The target was the bacterial ISG15-like ubiquitin-like protein BilA, from Pseudomonadota: MTTLVVFIQVQGRPGIIETKLGPATTIGELKAALAAVGVNIDVETFIYVEDAENHLHGEHHEPAYGVKHGCRIHVSRCKRIRATVHYLDKTETRDFAPGARIRAVKAHAVDVFHIPPKDAGEHVLQLCNSLERPASDTPLHTLADHNTCAVCFDLVPEKRIEG

The starting design was an 89-residue minibinder: GSSGLPFTEAELDELRARARELAEGNPEARAQLEAIERRLERTFRDSPGLSDEQRAVIAYNMYRDLLVEHGVLDPSIPSYDRYRDLLAQ

Folding the sequences together gives this model.
């Protein structure tokens, strides 16, 4: 019988919680394990495995699909995160799963703005009204406020050239 | 003009003036105009390699889009998206 190690990341809470699950964990057992580490799940709380598009849903006896050894489990009060990206004079907005990463937002922006691959590699996402550039593997829910469920980015050149 | 832009500095100044006039009577448009002005400032700060022509195209498109959204300008007035390649240089 093999124990799964999983990593829990909760919106609005710093750090990552390591915990253990059985190899055939149900949704109910996952919720109980979350409660045991101080993460309460109610009707306004959503559980996402990795960057899955849809949250876990189903009866408590059903399998927690996608849970496996070493996976990241995201807990968010946002069902979707509305990401806005500004690029020069262009703006695009799209809803993402809370576990979606910065690289997925950039990939979408590159596609909808029709940015050539050469230029895309030279640009990064930066938070609006900030100099902060979150890493490409950052989950969106860590950047969004749970009250607004939104995050704003500027797509900017990676190198800051003075002249 | 001889600059290769399909609009003059005076035409851009006119769009800016119309946007400010719209904002005087419309709190939503005022907030949008303020957001445009802040976004222009940070875009030019974060992309210092943009030419004067590229900056003019960016500004023109943003003021034009605001005015079209509020019905002040006809949507058939072109956005100069064809000049976005100038912005990548």
């Amino acid at each position: 019988m093999t124990t799964l190690v999983v990593f829990i990341q909760v919106q609005g809470r710093p750090g990552i919680i390591e915990t253990k699950l059985g190899p055939a964990t149900t949704i109910g057992e996952l919720k109980a394990a979350l409660a045991a580490v101080g993460v309460n799940i109610d009707v306004e709380t959503f559980i996402y495995v990795e960057d899955a598009e849809n949250h876990l849903h189903g009866e408590h006896h059903e399998p927690a699909y996608g849970v496996k050894h070493g996976c990241r489990i995201h807990v968010s009060r946002c069902k979707r995160i509305r990401a806005t990206v500004h690029y020069l004079d262009k703006t695009e907005t799209r809803d993402f799963a809370p576990g979606a990463r910065i690289r997925a937002v950039k990939a979408h922006a590159v596609d909808v703005f029709h940015i050539p691959p050469k230029d895309a590699g030279e640009h990064v996402l930066q938070l609006c009204n900030s100099l902060e550039r979150p890493a490409s593997d950052t989950p969106l829910h860590t950047l969004a406020d749970h009250n607004t469920c939104a995050v704003c980015f500027d797509l900017v050149p990676e190198k800051r050239i003075e002249g | 003009g001889s600059s290769g832009l399909p609009f003059t500095e005076a035409e851009l100044d006119e769009l800016r003036a119309r946007a400010r006039e719209l904002a005087e009577g419309n709190p939503e448009a005022r907030a949008q105009l303020e957001a445009i002005e802040r976004r222009l400032e940070r875009t030019f700060r974060d992309s210092p390699g943009l030419s004067d022509e590229q900056r003019a195209v960016i500004a023109y498109n943003m003021y034009r889009d605001l005015l079209v959204e509020h019905g002040v300008l006809d949507p058939s007035i072109p956005s100069y998206d064809r000049y976005r390649d100038l912005l990548a240089q």

The site comprised the target's L88–D89 loop, its flanking strands, and a patch including Q126, N129 and D154 to P157. From binder helix 2, R39 hydrogen-bonded to target H86, T91 and the backbone of L88 to K90, while R42 formed a salt bridge with target D154. From helix 3, I58, N61 and M62 surrounded target D89.

All structures and binding outcomes reported here were computed, not measured. Each round applied substitutions to the best binder so far, the incumbent.

## Round 1: M62Y and H70Y

For M62Y with H70Y, predicted binding was sharply down. In helix 3, M62 had rested against target D89, whereas H70 had no stable contact. The variant could not be placed reliably, leaving the effect of each bulky ring unresolved.

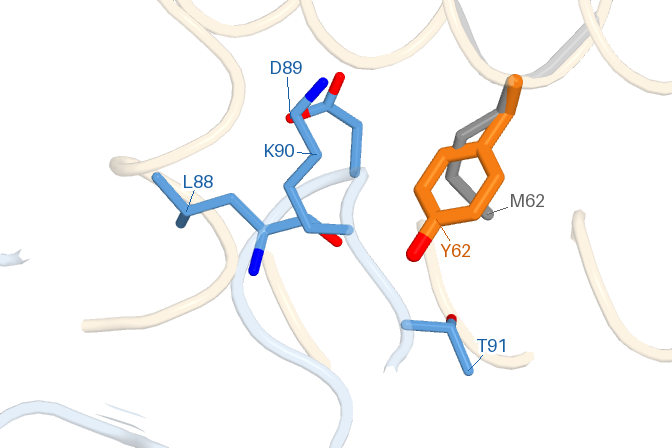
M62Y overlaid on the earlier pose near target L88, D89, K90 and T91, with the old side chain gray, the new one orange and target residues blue. In every panel, a dashed line is a polar contact in that particular model; the text goes by what most predictions agree on, which may be fewer bonds.

## Round 2: S47Y and Y83H

The S47Y/Y83H variant was modelled as roughly equivalent to the incumbent and was not kept. Loop residue Y47 retained serine's contact with target P157, reached target L88, and hydrogen-bonded to target H123 and the L155 backbone. In helix 4, H83 newly engaged target L88 and D89. These gains may have been offset as R42 lost its packing against target D154, and D46 its hydrogen bond to target Q126.

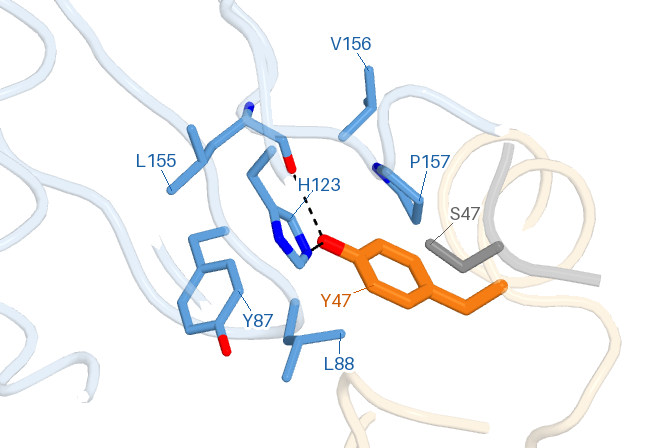
S47Y with target Y87, L88, H123, L155, V156 and P157.

## Round 3: T43S and D46S

If tested, T43S with D46S was expected to fall far behind the incumbent. In helix 2, T43 had contacted target L88, and D46 target Q126 and V156. No dependable complex emerged; the smaller serines may have covered this partly nonpolar surface poorly.

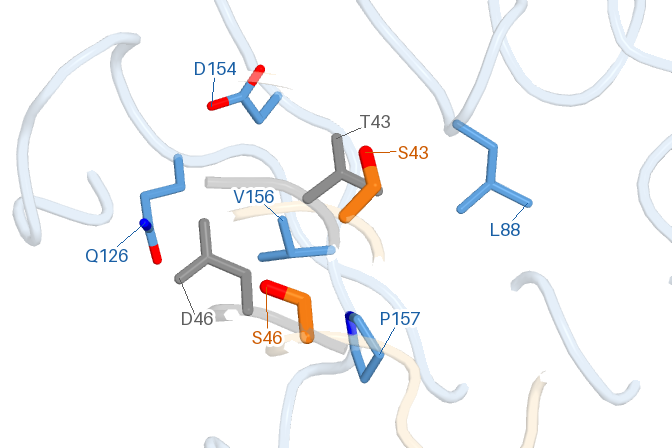
T43S and D46S with target L88, Q126, D154 and V156.

## Round 4: D46N, S47Y and M62L

Next came D46N, S47Y and M62L. Together they helped predicted binding, and the variant became the incumbent. N46 gave up the hydrogen bond to target Q126 but stayed against V156, and removed a negative charge near target D154. Y47 spread across target Y87, L88, V156 and P157 and hydrogen-bonded to the L155 backbone, while L62 preserved contact with target D89. Less repulsion and broader aromatic packing plausibly acted together.

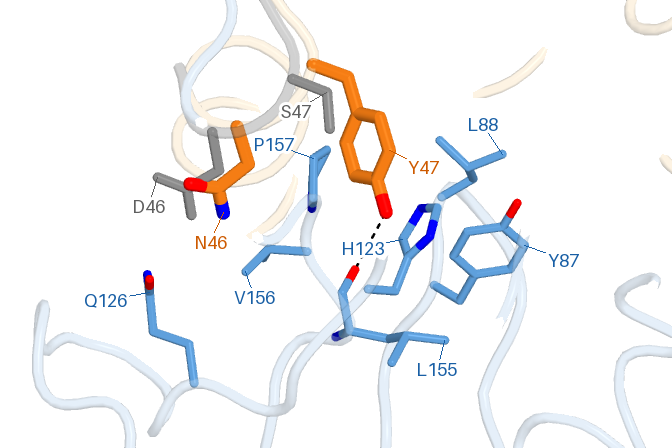
S47Y and D46N with target Y87, L88, Q126, L155, V156 and P157.

## Round 5: R42F and L50F

Were the binder to take on R42F and L50F, the predicted result would be a large loss of binding. F42 lay against target N129 and S130 but could not reproduce arginine's hydrogen bond to N129 or salt bridge with D154. Loop residue F50 increased contact with target L88, yet T43 lost that contact and Y47 left target Y87. Added nonpolar bulk apparently did not compensate.

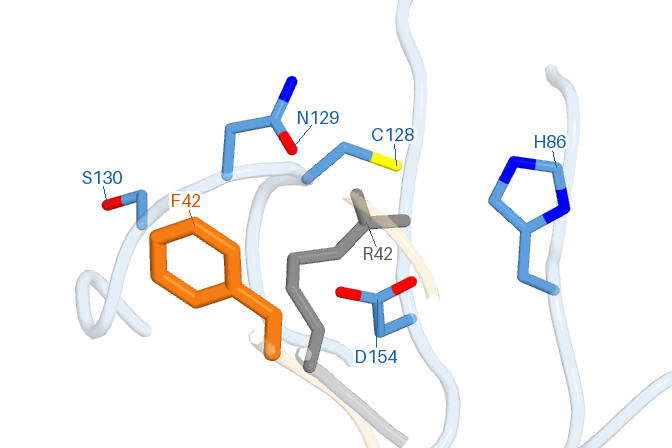
R42F with target C128, N129, S130 and D154.

## Round 6: L62K and Y80Q

The prediction for L62K with Y80Q was a steep fall in binding. L62 had leaned on target D89, which Y80 in helix 4 only grazed. Lysine might in principle have paired with that aspartate, but no reliable binding mode was found.

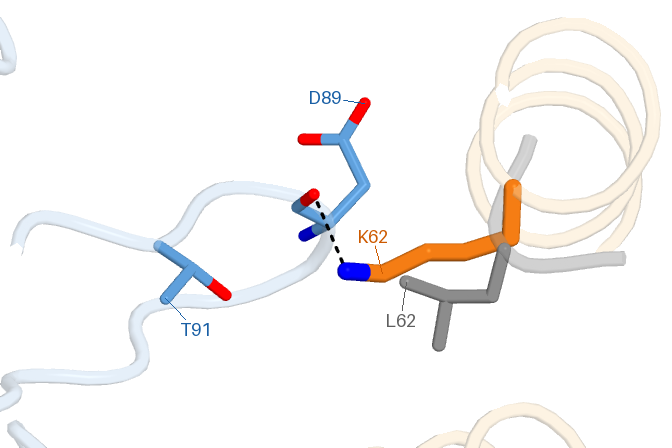
L62K with target D89 and T91.

## Round 7: R39E, Y47R and Y80V

The R39E/Y47R/Y80V variant was a far weaker predicted binder than the incumbent, and its placement was uncertain. Glutamate cannot donate the hydrogen bonds that R39 offered the target's L88 and K90 backbone, and may have been repelled by target D89. The ring covering target V156 and P157 was also removed.

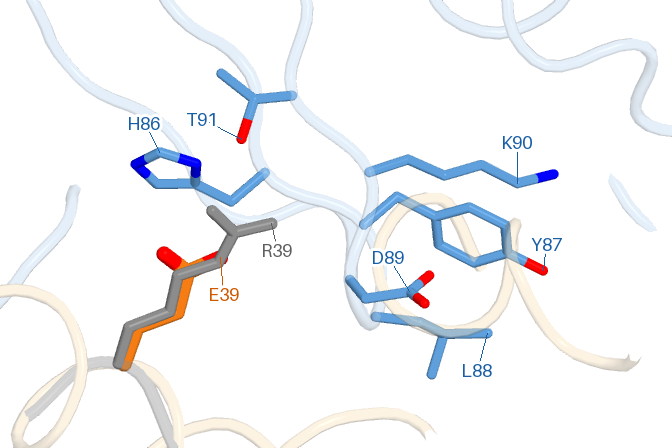
R39E overlaid on the earlier pose, with target H86 to T91.

## Round 8: N46A and L62E

N46A with L62E was expected to come out far behind the incumbent. A46 still touched target V156, and E62 target D89, but the latter pairing brought two acids together. R39 lost its hydrogen bonds to target T91 and the L88 and K90 backbone, possibly because repulsion disturbed the fit. Binder L87 gained contact with target L88, without rescuing the variant.

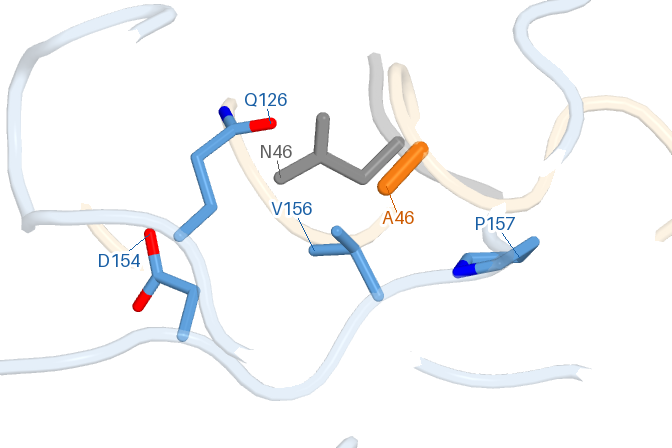
N46A with target Q126, D154, V156 and P157.

## Round 9: R38D, R39A and R42N

Introducing R38D, R39A and R42N gave a large computed loss of binding, with no well-defined complex. R38 had only brushed target N129, but R39 had gripped the target loop and R42 had paired with target D154. Stripping three positive charges from helix 2 probably suited this acidic site poorly.

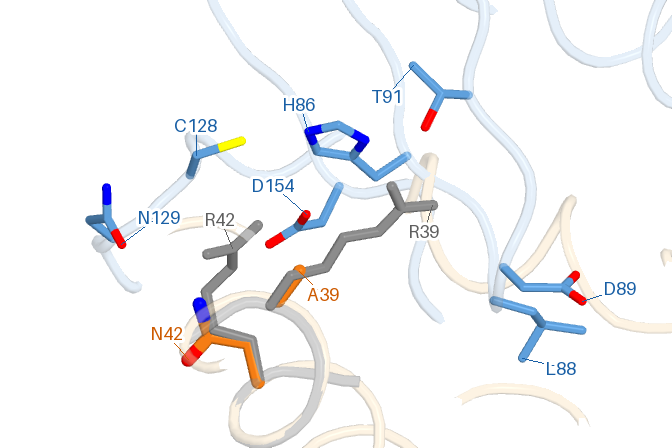
R39A and R42N overlaid on the earlier pose, with target H86, D89, T91, N129 and D154.

## Round 10: R39L and L62Y

With R39L and L62Y, the modelled result was a severe loss of binding and no trustworthy placement. Leucine could not supply R39's hydrogen bonds to target H86 and T91, while tyrosine added bulk beside target D89. Either could have contributed.

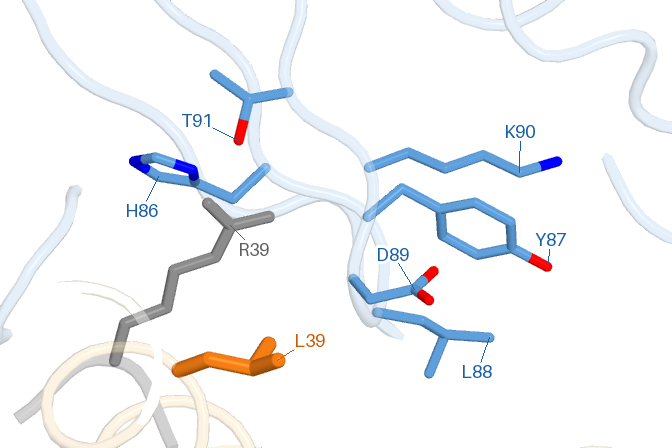
R39L with target H86 to T91.

## Round 11: Y47N and N61Y

For Y47N with N61Y, predicted binding was down. N47 merely skimmed target L88 and P157, surrendering tyrosine's broad packing and backbone hydrogen bond. Y61 stayed against target D89 but no longer hydrogen-bonded to it. Both losses were plausible causes; R42 also traded its bond to target N129 for packing against D154.

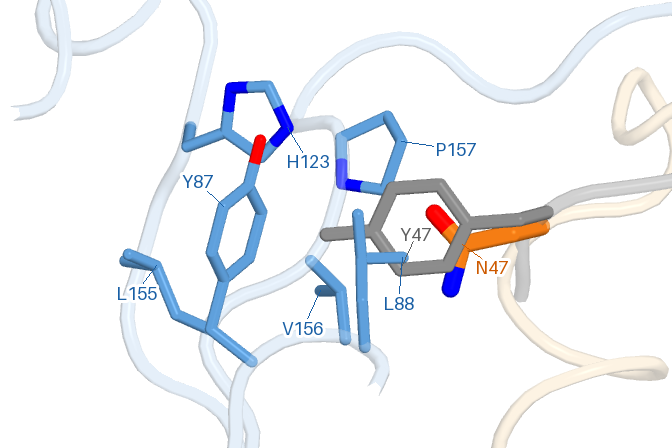
Y47N with target Y87, L88, L155, V156 and P157.

## Round 12: R39A, L62E and Y80F

Set against the incumbent, the R39A/L62E/Y80F variant was a much weaker modelled binder, without a settled position on the target. It removed R39's hydrogen-bonding group and put an acid at a position facing target D89, both likelier liabilities than losing the hydroxyl of peripheral Y80.

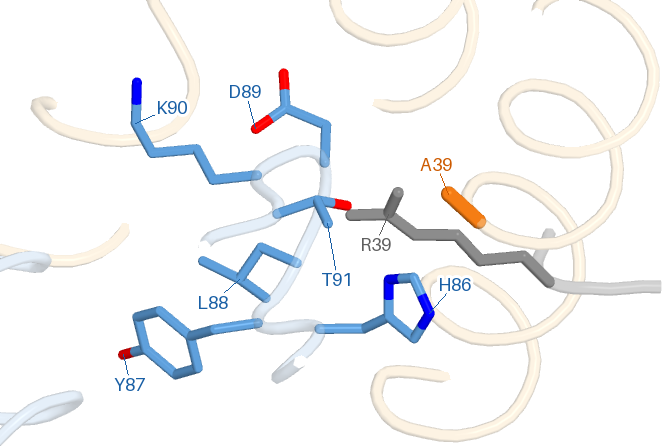
R39A with target H86 to T91.

## Round 13: R39I, L50I and I58M

If tested, R39I with L50I and I58M was expected to trail the incumbent widely. The latter two altered nonpolar side chains near target L88, while R39I removed the polar link to the target loop. That loss seemed the likeliest cause, though no credible complex was available to confirm it.

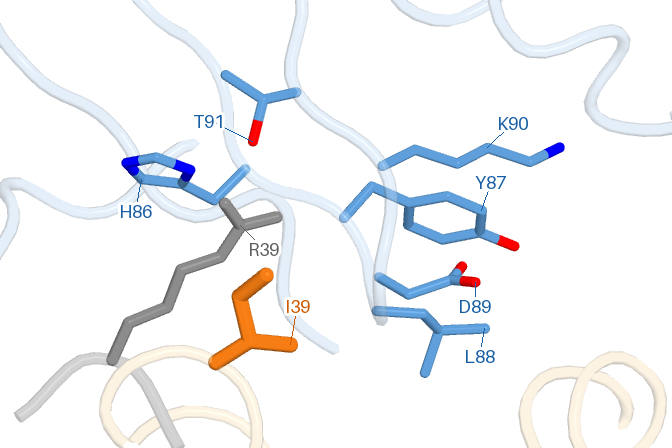
R39I with target H86 to T91.

## Round 14: R42E, I58L and H70Y

This round combined R42E, I58L and H70Y. They badly hurt predicted binding and left the binder's orientation uncertain. R42E probably turned attraction to target D154 into repulsion, although I58L also reshaped a side chain touching target L88 and D89. H70 had made no lasting contact.

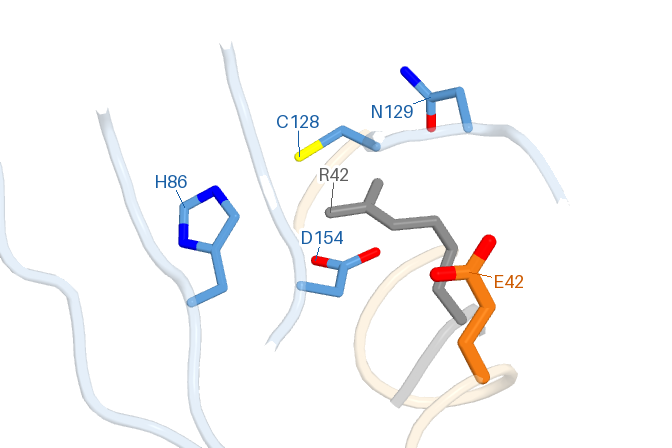
R42E with target H86, C128, N129 and D154.

## Round 15: L62Y and Y80E

Were the binder to adopt L62Y and Y80E, a loss of binding would be expected. Y62 kept contact with target D89 and added packing and a backbone hydrogen bond at target L88, while binder Y83 reached target D89 and E80 made no stable contact. R39, however, lost its bonds to target T91 and the L88 and K90 backbone, which may have outweighed the gains.

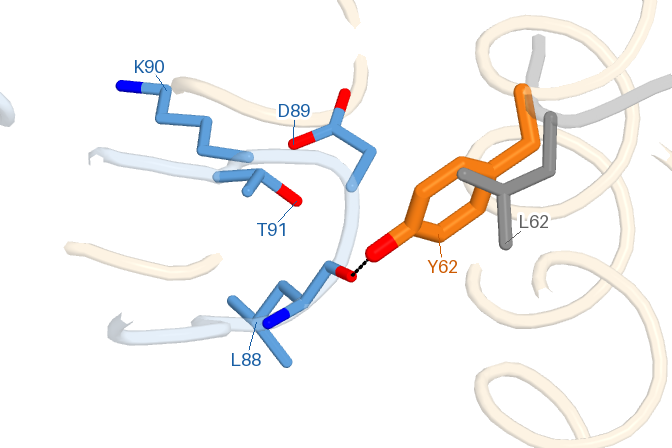
L62Y with target L88, D89, K90 and T91.

## Round 16: I77S and Y80R

For I77S with Y80R, predicted binding was up, and both were carried forward. Where Y80 had only grazed target D89, R80 lay against it, formed a salt bridge and hydrogen-bonded to its backbone. Binder L87 also closed onto target D89. Loop position 77 had no steady contact before or after, so the charge pair was the likelier explanation, though it was not tested alone.

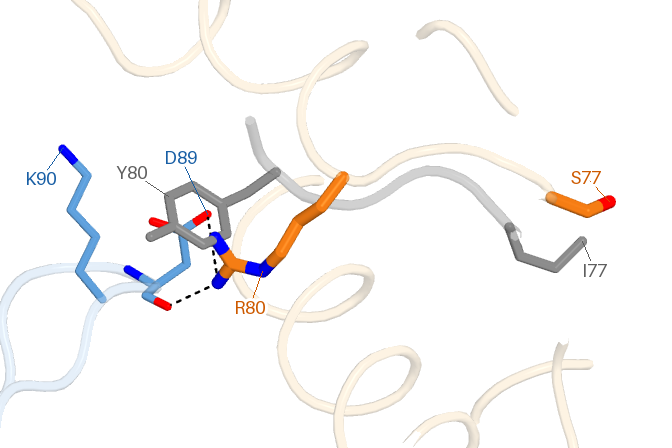
Y80R and I77S with target D89 and K90.

## Round 17: R39K and P48M

The R39K/P48M variant was a weaker predicted binder than the incumbent. K39 retained hydrogen bonds to target H86, T91 and the L88 and K90 backbone, and loop residue M48 touched target I161 as proline had. The contacts therefore did not explain the decline.

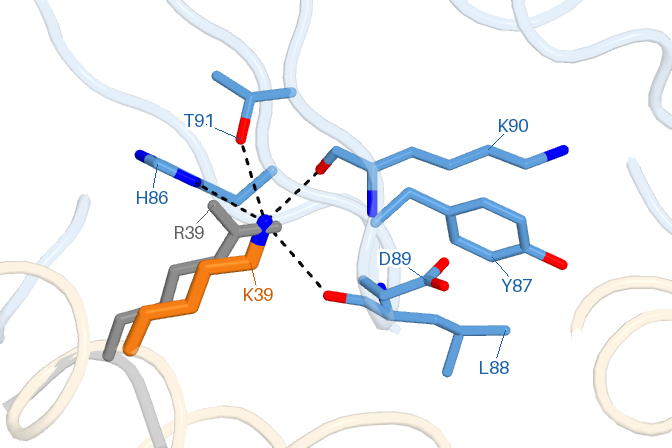
R39K with target H86 to T91.

## Round 18: R39Y, Y47F and I58N

R39Y with Y47F and I58N was expected to rank far behind the incumbent, and yielded no reliable complex. Position 39 lost its charged donor, position 47 the hydroxyl suited to the target's L155 backbone, and position 58 its nonpolar surface against target L88. Their separate costs were unknown.

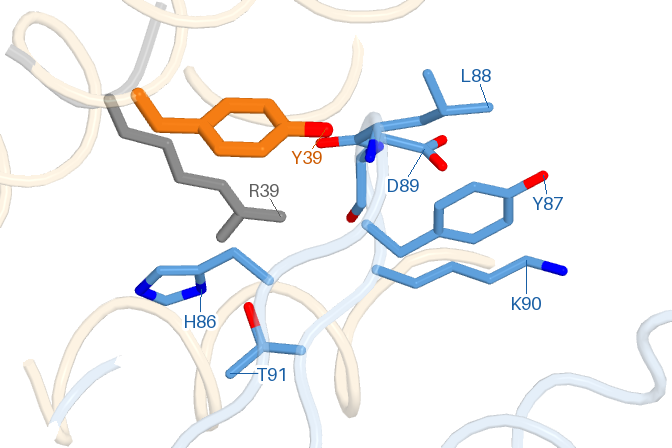
R39Y overlaid on the earlier pose, with target H86 to T91.

## Final design and target preferences

The best design came from round 16, carried D46N, S47Y, M62L, I77S and Y80R, and was predicted to bind far better than the start, with a confidently modelled interface: GSSGLPFTEAELDELRARARELAEGNPEARAQLEAIERRLERTFRNYPGLSDEQRAVIAYNLYRDLLVEHGVLDPSSPSRDRYRDLLAQ

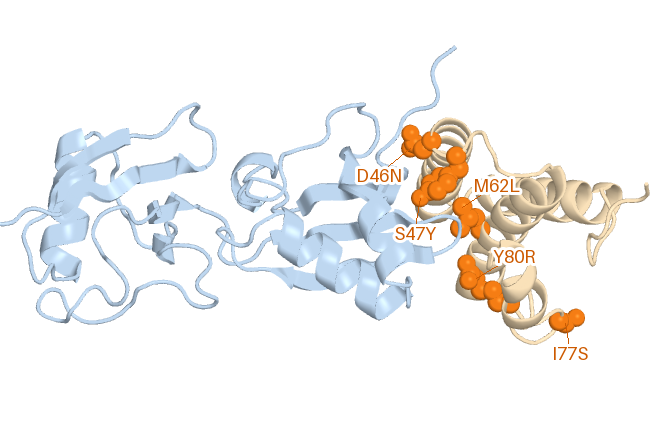
The final complex, with the target pale blue, the binder pale orange and side chains differing from the start as orange spheres.

Because no substitution was made alone, the preferences at each position remain inferences. The predictions favored arginine at three binder positions: 39 to hydrogen-bond with target H86, T91 and the intervening backbone, 42 to pair with target D154, and 80 to pair with target D89. They also favored tyrosine at 47, covering target Y87, L88, H123, V156 and P157 while bonding to the L155 backbone, alongside neutral asparagine at 46. Around the target's L88–D89 loop, binder T43, L50, I58 and L62 supplied moderately sized, largely nonpolar surfaces, and N61 a hydrogen bond.

The predictions argued against replacing R39 or R42, placing acids near target D89 or D154, putting charged or aromatic side chains at binder position 62, and gaining packing at the expense of R39's hydrogen bonds.